# Notes on a Nanobody Interface: SusE Outer Membrane Protein Domain-Containing Protein

The target is the SusE outer membrane protein domain-containing protein from Flavobacteriia, possibly shown here as a single domain.

Target sequence: MSKYNYTLFLLLFLIISCQEIINEENISNDTIQLLAPTNDAILATKQKISFNWEFLSGATNYQLQIATPNFAAANQIVLDTLIGGNDFAVDSLAAKSYEWRVKGFNSAFETAYTSNAFSVE

Starting nanobody (the binder): QVQLQESGGGLVQAGGSLRLSCAASGSLSSGNSMGWYRQAPGKQREFVAISNNIGSGTAGSVKGRFTISRDNAKNTVYLQMNSLEPEDTAVYYCNVYQHYKGYWGQGTQVTVSA

Modelled complex:
Amino acid sequence: MSKYNYTLFLLLFLIISCQEIINEENISNDTIQLLAPTNDAILATKQKISFNWEFLSGATNYQLQIATPNFAAANQIVLDTLIGGNDFAVDSLAAKSYEWRVKGFNSAFETAYTSNAFSVE
Amino acid sequence: QVQLQESGGGLVQAGGSLRLSCAASGSLSSGNSMGWYRQAPGKQREFVAISNNIGSGTAGSVKGRFTISRDNAKNTVYLQMNSLEPEDTAVYYCNVYQHYKGYWGQGTQVTVSA
Repeated sequence: MSKYNYTLFLLLFLIISCQEIINEENISNDTIQLLAPTNDAILATKQKISFNWEFLSGATNYQLQIATPNFAAANQIVLDTLIGGNDFAVDSLAAKSYEWRVKGFNSAFETAYTSNAFSVE
Repeated sequence: QVQLQESGGGLVQAGGSLRLSCAASGSLSSGNSMGWYRQAPGKQREFVAISNNIGSGTAGSVKGRFTISRDNAKNTVYLQMNSLEPEDTAVYYCNVYQHYKGYWGQGTQVTVSA
């Protein structure tokens, strides 16, 4: 019966299309290297704070988050943004304890978050 | 449900300046990020700059030459592009990121002649 042939062709077409989507570099075992603020850094109030990390080959974007006092017991998520670069400057932060973290990702894969703690005094 | 309108592109000689604008309308959150990406012929789209209510970031390749700024009352982001080089020739796209979703404009052409 010819109707089964059309159904088979439609299924094969869908399978082929899905395979082309999965051709991304697998970065899931890579680690983001955070540069600044370094872990346990102590920073002054009323100054610009630069957050930066090393570029990761295979990542098309990064997710940058900042929490106070930390992510495990956050009172506030101060920042949660998608960024294609490897740095971000915050105009100022209030005097508190903070944690910041970055993960890299592409259309198919992502790294774990890498975190540093810092404080503003 | 978010609409973006870029403007300010054009043709400029090397060493010149342009200012791009992007007005956002629709269902905008107060914590959104707005920014710019660009795509040169034959290249992948690359990050240029981003701004939100607490800070900003700029790609290393344009740092010191490009400055992002934002008018929250108008939901408008600006890209001041100074000391333009032929390698800056690209379509520049506005982007809004909110609630884990990105919205894109149609782009504005920037062409830098030698």

Every structure and every outcome in these notes is a computer prediction; nothing here has been measured in an assay. Residues are numbered sequentially along each chain, not by an antibody scheme.

## The CDR2 and CDR3 loops

Trial 1 makes two edits to the starting design, the first running best: valine in place of Gly55 in CDR2 and methionine in place of Tyr97 in CDR3. The variant is predicted to bind worse, so the running best stays. Gly55 lies lightly against the target's Phe88, Ala89, Val90 and Asp91, while Tyr97 rests on the target's Thr81 and Leu82. The model finds no clear placement for the variant. One likely factor is that methionine gives up the aromatic ring of Tyr97, though the valine could matter too.

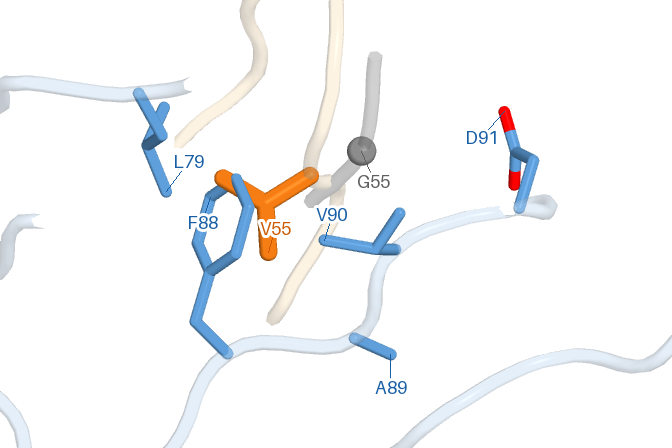
Valine in place of Gly55 (old side chain gray, new one orange), laid onto the earlier design's pose, with the target's Leu79, Phe88, Ala89, Val90 and Asp91 in blue. These views use one predicted model apiece and draw its polar contacts as dashes; some don't hold up in repeat predictions, and the text doesn't count them.

Trial 2 puts arginine in place of Asn52 and threonine in place of Ser56, both in CDR2, and glutamate in place of Tyr100 in CDR3. It comes out behind in the prediction and is not kept. In the running best, Tyr100 hydrogen-bonds the target's Asp80 and rests against it, Ser56 makes a backbone-to-backbone hydrogen bond with Ala89, and Asn52 only grazes Leu79 and Phe88. The variant's pose is unclear. Glutamate probably suits position 100 poorly, since it would bring a negative charge towards the negative Asp80.

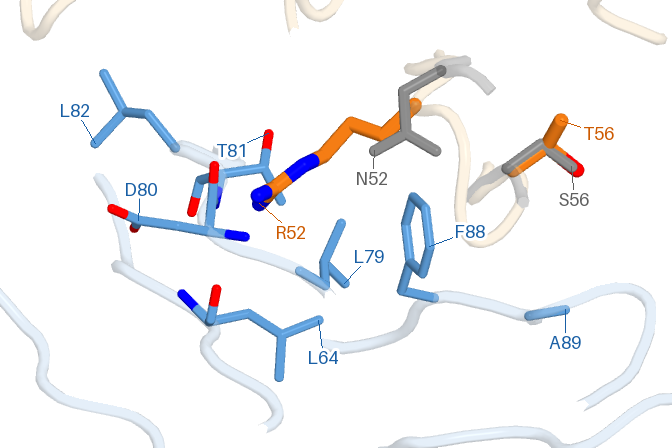
Arginine in place of Asn52 and threonine in place of Ser56, laid onto the earlier design's pose, with target residues including Leu79, Thr81, Phe88 and Ala89.

Trial 3 combines leucine in place of Ile54 in CDR2 with arginine in place of Tyr97 and aspartate in place of Tyr100 in CDR3. This variant, too, is predicted to bind more weakly, and the starting design remains the running best. Ile54 sits on the target's Val78, Leu79 and Val90 and shares a backbone hydrogen bond with Asp91. No reliable pose replaces those contacts. Aspartate at 100 likely meets the same charge problem with Asp80 as glutamate, but three edits at once leave the blame shared.

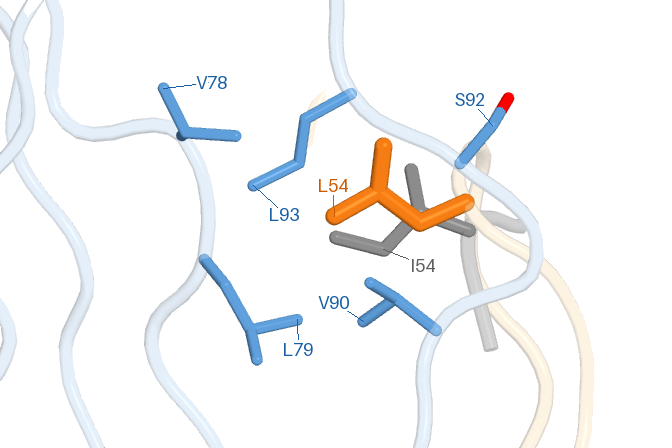
Leucine in place of Ile54, with the target's Val78, Leu79, Val90, Ser92 and Leu93.

## From CDR1 across to CDR3

Trial 4 places aspartate in place of Ser33 in CDR1 and glutamine in place of Gly102 in CDR3. The pair is predicted to bind far better and becomes the running best. Aspartate keeps the hydrogen bond that Ser33 makes to the target's Thr81. Gly102 has no steady contact, whereas Gln102 rests on Leu82. That added side-chain contact may help, even though framework Tyr37 loses its hydrogen bond to the target's Asn61. The trial does not separate the two edits.

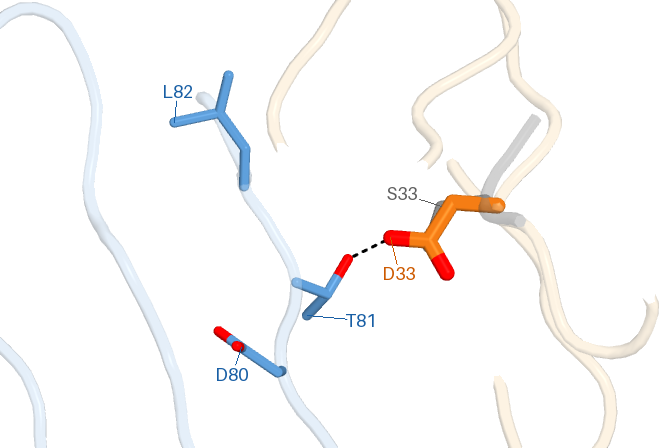
Aspartate in place of Ser33, with the target's Asp80, Thr81 and Leu82.

Trial 5 returns to CDR2 with threonine in place of Ser56 and tyrosine in place of Thr58. It comes out ahead in the prediction, and both edits are carried forward. Thr56 keeps the backbone-to-backbone hydrogen bond with the target's Ala89, and Tyr58 makes only light contact with Asp87. Elsewhere, Tyr37 regains its hydrogen bond to Asn61, and Asn52 now rests on Phe88. These gains may contribute, but the contacts do not show which edit brings them.

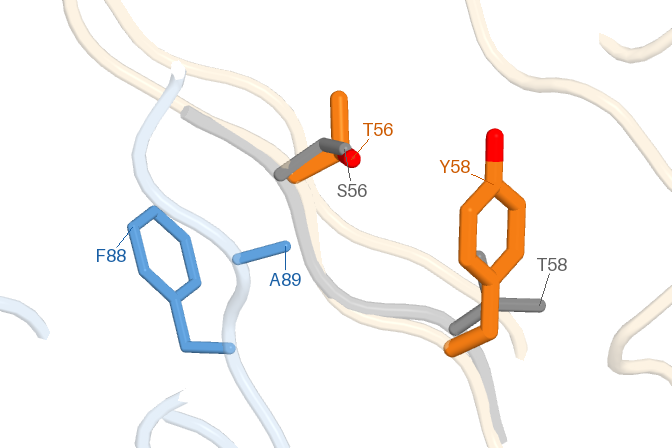
Threonine in place of Ser56 and tyrosine in place of Thr58, with the target's Phe88 and Ala89.

Trial 6 restores serine in place of Asp33, and adds valine in place of Ile54 and leucine in place of His99 in CDR3. The result is predicted to bind better and is the new running best. Ser33 still hydrogen-bonds the target's Thr81. Val54 rests on Leu79, Phe88 and Val90, giving up Ile54's contact with Val78 and its backbone hydrogen bond with Asp91. Position 99 has no steady contact before or after. The contacts do not clearly explain the gain.

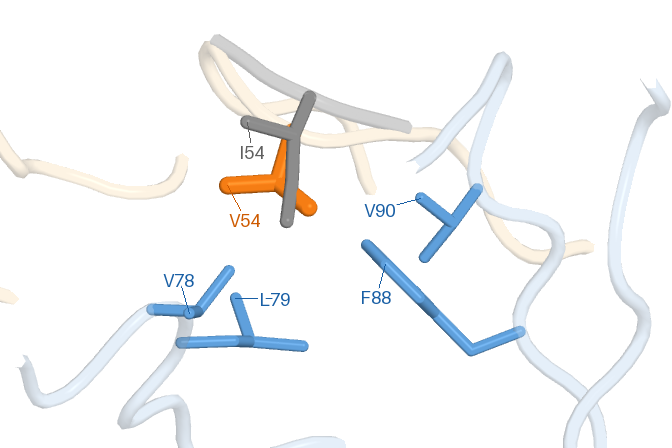
Valine in place of Ile54, with the target's Val78, Leu79, Phe88 and Val90.

## The hydrophobic patch and its edges

Trial 7 introduces valine in place of Ile50 in CDR2, alanine in place of Tyr97 and isoleucine in place of Tyr100. It is predicted to bind far worse, and the running best is unchanged. There, Ile50 rests on the target's Ile83 and Phe88, Tyr97 hydrogen-bonds Gln63 while covering Thr81 and Leu82, and Tyr100 holds Asp80. The variant has no dependable pose. Alanine is too small to replace what Tyr97 offers, which is probably part of the loss.

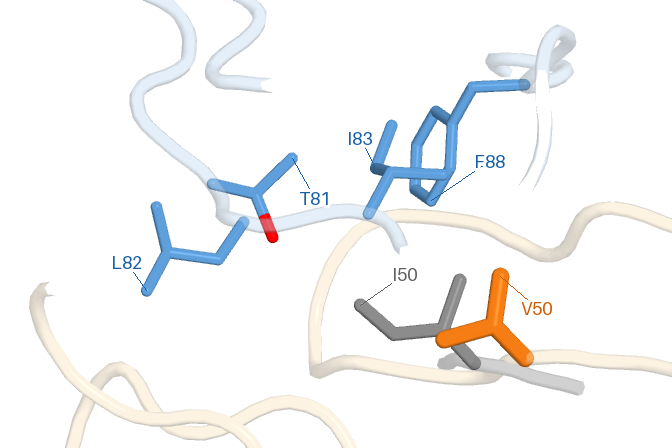
Valine in place of Ile50, with the target's Thr81, Leu82, Ile83 and Phe88.

Trial 8 tests aspartate in place of Asn53 and isoleucine in place of Val54. The prediction shows essentially no change, so the running best stays. Ile54 rests on the same target residues as Val54: Leu79, Phe88 and Val90. Position 53 has no steady contact either way. Both aliphatic side chains appear to suit this hydrophobic patch.

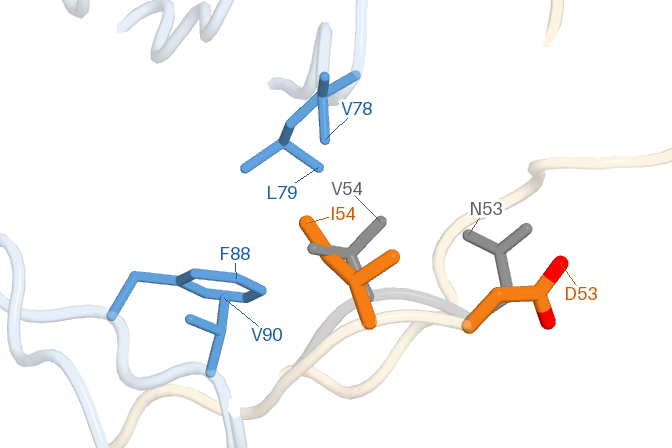
Aspartate in place of Asn53 and isoleucine in place of Val54, with the target's Val78, Leu79, Phe88 and Val90.

Trial 9 sets histidine in place of Val54 and phenylalanine in place of Tyr100. The variant is predicted to bind much more weakly and is dropped. No trustworthy pose emerges to show what becomes of Val54's hydrophobic contacts or Tyr100's hold on Asp80. Histidine is more polar than valine, so it is likely a poorer match for Leu79, Phe88 and Val90, but the edit at 100 may share the blame.

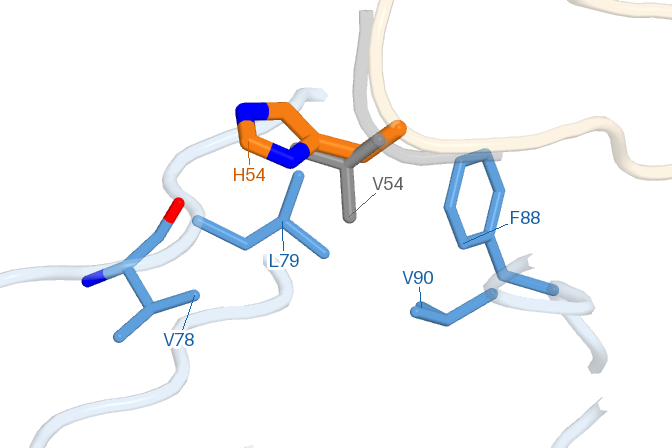
Histidine in place of Val54, with the target's Val78, Leu79, Phe88 and Val90.

Trial 10 changes three positions: isoleucine in place of Thr56, histidine in place of Gly57 in CDR2, and valine in place of Gln102. It comes out far behind in the prediction, leaving the running best as it was. Thr56 had its backbone hydrogen bond with the target's Ala89, Gly57 a light touch on Asp87 and Phe88, and Gln102 its contact with Leu82. The new pose is uncertain. Histidine may simply be too bulky where glycine sits so near the target.

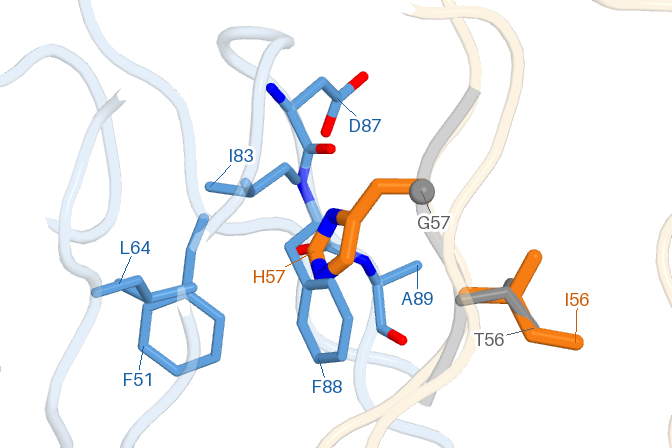
Isoleucine in place of Thr56 and histidine in place of Gly57, laid onto the earlier design's pose, with target residues including Ile83, Asp87, Phe88 and Ala89.

Trial 11 brings glycine in place of Val54, asparagine in place of Tyr97 and proline in place of Tyr100. Binding is predicted to be far worse, and none of the edits is kept. All three positions touch the target in the running best, and the model offers no firm pose for their replacements. Glycine has no side chain to cover Leu79, Phe88 and Val90, a plausible part of the loss.

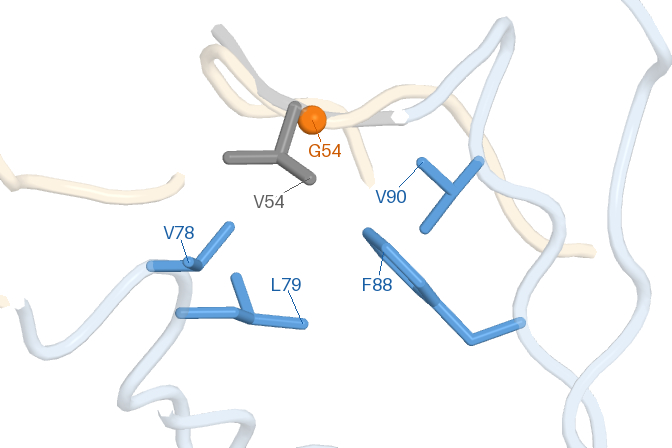
Glycine in place of Val54, laid onto the earlier design's pose, with the target's Val78, Leu79, Phe88 and Val90.

## Around Gln63, Asp80 and Leu79

Trial 12 has glycine in place of Asn52, threonine in place of Tyr58 and phenylalanine in place of Tyr97. It is predicted to bind worse, and the running best stands. This time the pose is clear. Phe97 rests on the target's Asp80, Thr81 and Leu82 but loses the hydrogen bond to Gln63, as expected without tyrosine's hydroxyl. Tyr100 also loses its contacts with Asp80. Gly52 only skims Leu79 and Phe88, Thr58 touches Asp87 as lightly as Tyr58 did, and Asn53 gains a hydrogen bond to the backbone of Val78.

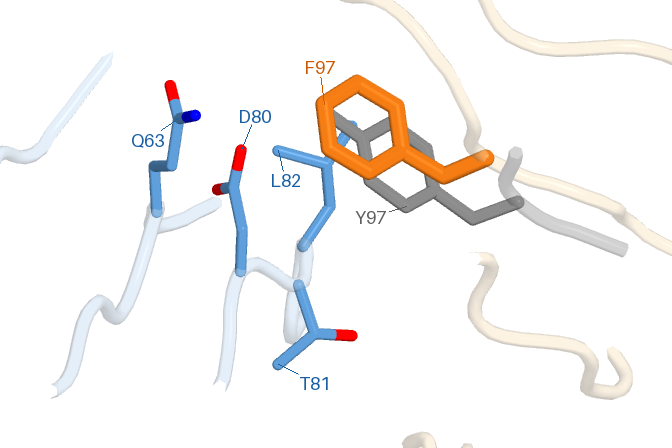
Phenylalanine in place of Tyr97, with the target's Gln63, Asp80, Thr81 and Leu82.

Trial 13 offers leucine in place of Gly31 in CDR1, glycine in place of Asn52, and arginine in place of Lys101 in CDR3. It is predicted to bind more tightly and becomes the running best. Where Gly31 had no steady contact, Leu31 rests on the target's Ile77, Leu79 and Asp80. This new hydrophobic contact is a likely contributor. Ser33 now also rests on Thr81, and Tyr97 on Asp80. Gly52 keeps only a light touch on Leu79 and Phe88, Arg101 makes no steady contact, and Tyr100 loses its contacts with Asp80.

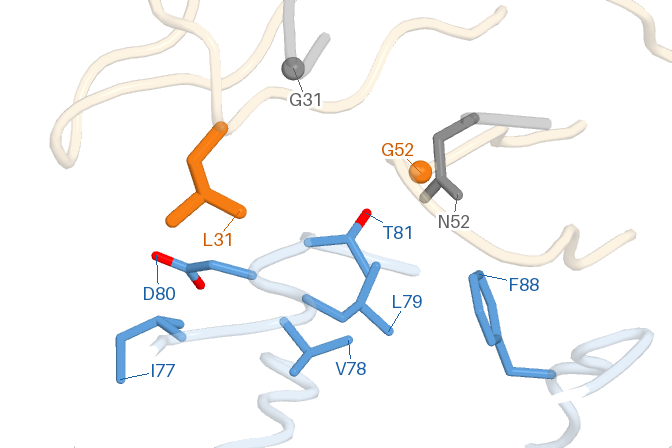
Leucine in place of Gly31 and glycine in place of Asn52, with target residues including Ile77, Leu79, Asp80 and Phe88.

## Side-chain size in CDR1, CDR2 and CDR3

Trial 14 exchanges two hydrophobic residues for others: methionine in place of Leu31 and phenylalanine in place of Ile50. The variant is predicted to bind far worse and is set aside. Leu31 covers the target's Ile77, Leu79 and Asp80, and Ile50 covers Ile83 and Phe88; the variant's own contacts cannot be read with confidence. Phenylalanine is larger than isoleucine and may crowd its site, but the methionine is not cleared.

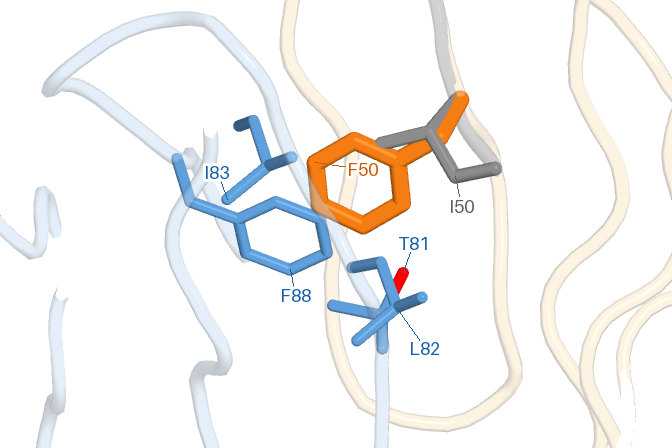
Phenylalanine in place of Ile50, laid onto the earlier design's pose, with the target's Thr81, Leu82, Ile83 and Phe88.

Trial 15 pairs phenylalanine in place of Gly57 with leucine in place of Tyr97. It comes out far behind in the prediction, and the running best holds. Gly57 lightly touches the target's Ile83, Asp87 and Phe88, while Tyr97 hydrogen-bonds Gln63 and covers Asp80, Thr81 and Leu82. The pose is again unresolved. Leucine has neither the ring nor the hydroxyl of tyrosine, which probably hurts, although bulk at 57 is also a suspect.

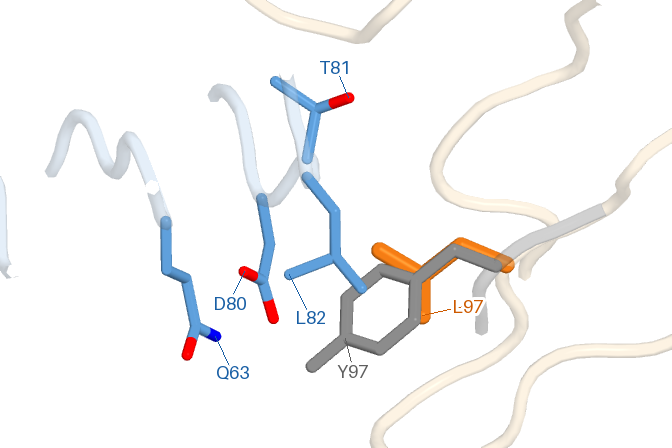
Leucine in place of Tyr97, laid onto the earlier design's pose, with the target's Gln63, Asp80, Thr81 and Leu82.

Trial 16 tries methionine in place of Gly55 and tryptophan in place of Tyr97. This pair is predicted to bind far more weakly, and the running best is retained. Gly55 lies lightly against the target's Phe88, Ala89 and Val90. Without a clear pose, the cause stays open, but methionine's added bulk may be hard to fit there. Tryptophan keeps an aromatic character at 97 yet is larger and lacks tyrosine's hydroxyl.

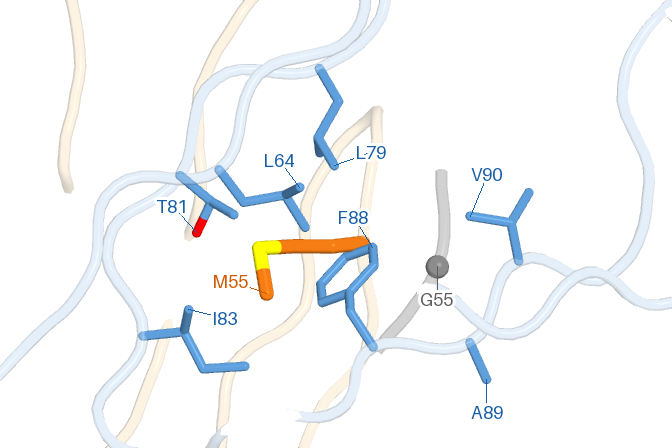
Methionine in place of Gly55, laid onto the earlier design's pose, with target residues including Leu79, Phe88, Ala89 and Val90.

## The complete interface

The overall best is the design from trial 13, predicted to bind far better than the starting one.

Final nanobody: QVQLQESGGGLVQAGGSLRLSCAASGSLSSLNSMGWYRQAPGKQREFVAISGNVGTGYAGSVKGRFTISRDNAKNTVYLQMNSLEPEDTAVYYCNVYQLYRQYWGQGTQVTVSA

Beyond the contacts already described, its modelled interface includes two framework residues that no trial edits: Phe47, which rests on the target's Ile83, Gly84 and Gly85, and Lys63, which forms a salt bridge with Asp87.

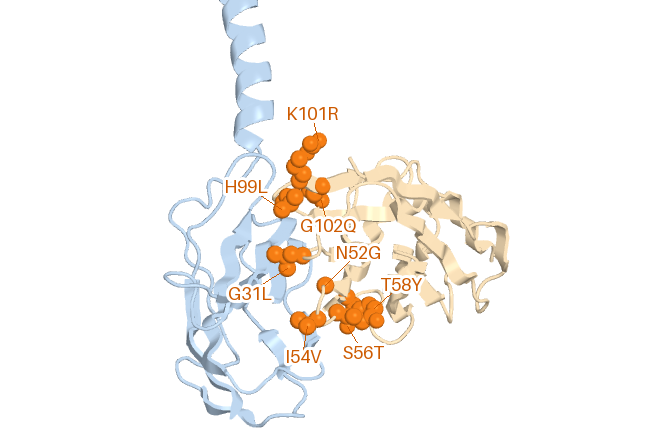
The whole final complex, with the target in pale blue, the binder in pale orange, and the side chains that differ from the start as orange spheres.

## What this target wants from a binder

The predictions favor hydrophobic side chains over the target's hydrophobic patch. At 54, valine and isoleucine both serve, while leucine, histidine and glycine appear only in losing combinations. Isoleucine is the safe choice at 50, where valine and phenylalanine both accompany losses. Leucine at 31 adds a useful contact with Ile77 and Leu79.

Position 97 favors tyrosine, which combines an aromatic ring with a hydrogen bond to Gln63. All seven replacements tried there come out behind, though always alongside other edits. Serine at 33 provides a hydrogen bond to Thr81, and glutamine at 102 reaches Leu82. Threonine at 56 keeps the backbone hydrogen bond with Ala89.

It seems wise to avoid bulk at Gly55 and Gly57, and negative charge at 100, near Asp80. These cautions remain tentative, because no trial tests any of those edits alone. Tyr100 itself is a subtler case: every replacement tried there falls behind in company, yet the best design no longer relies on its contact with Asp80.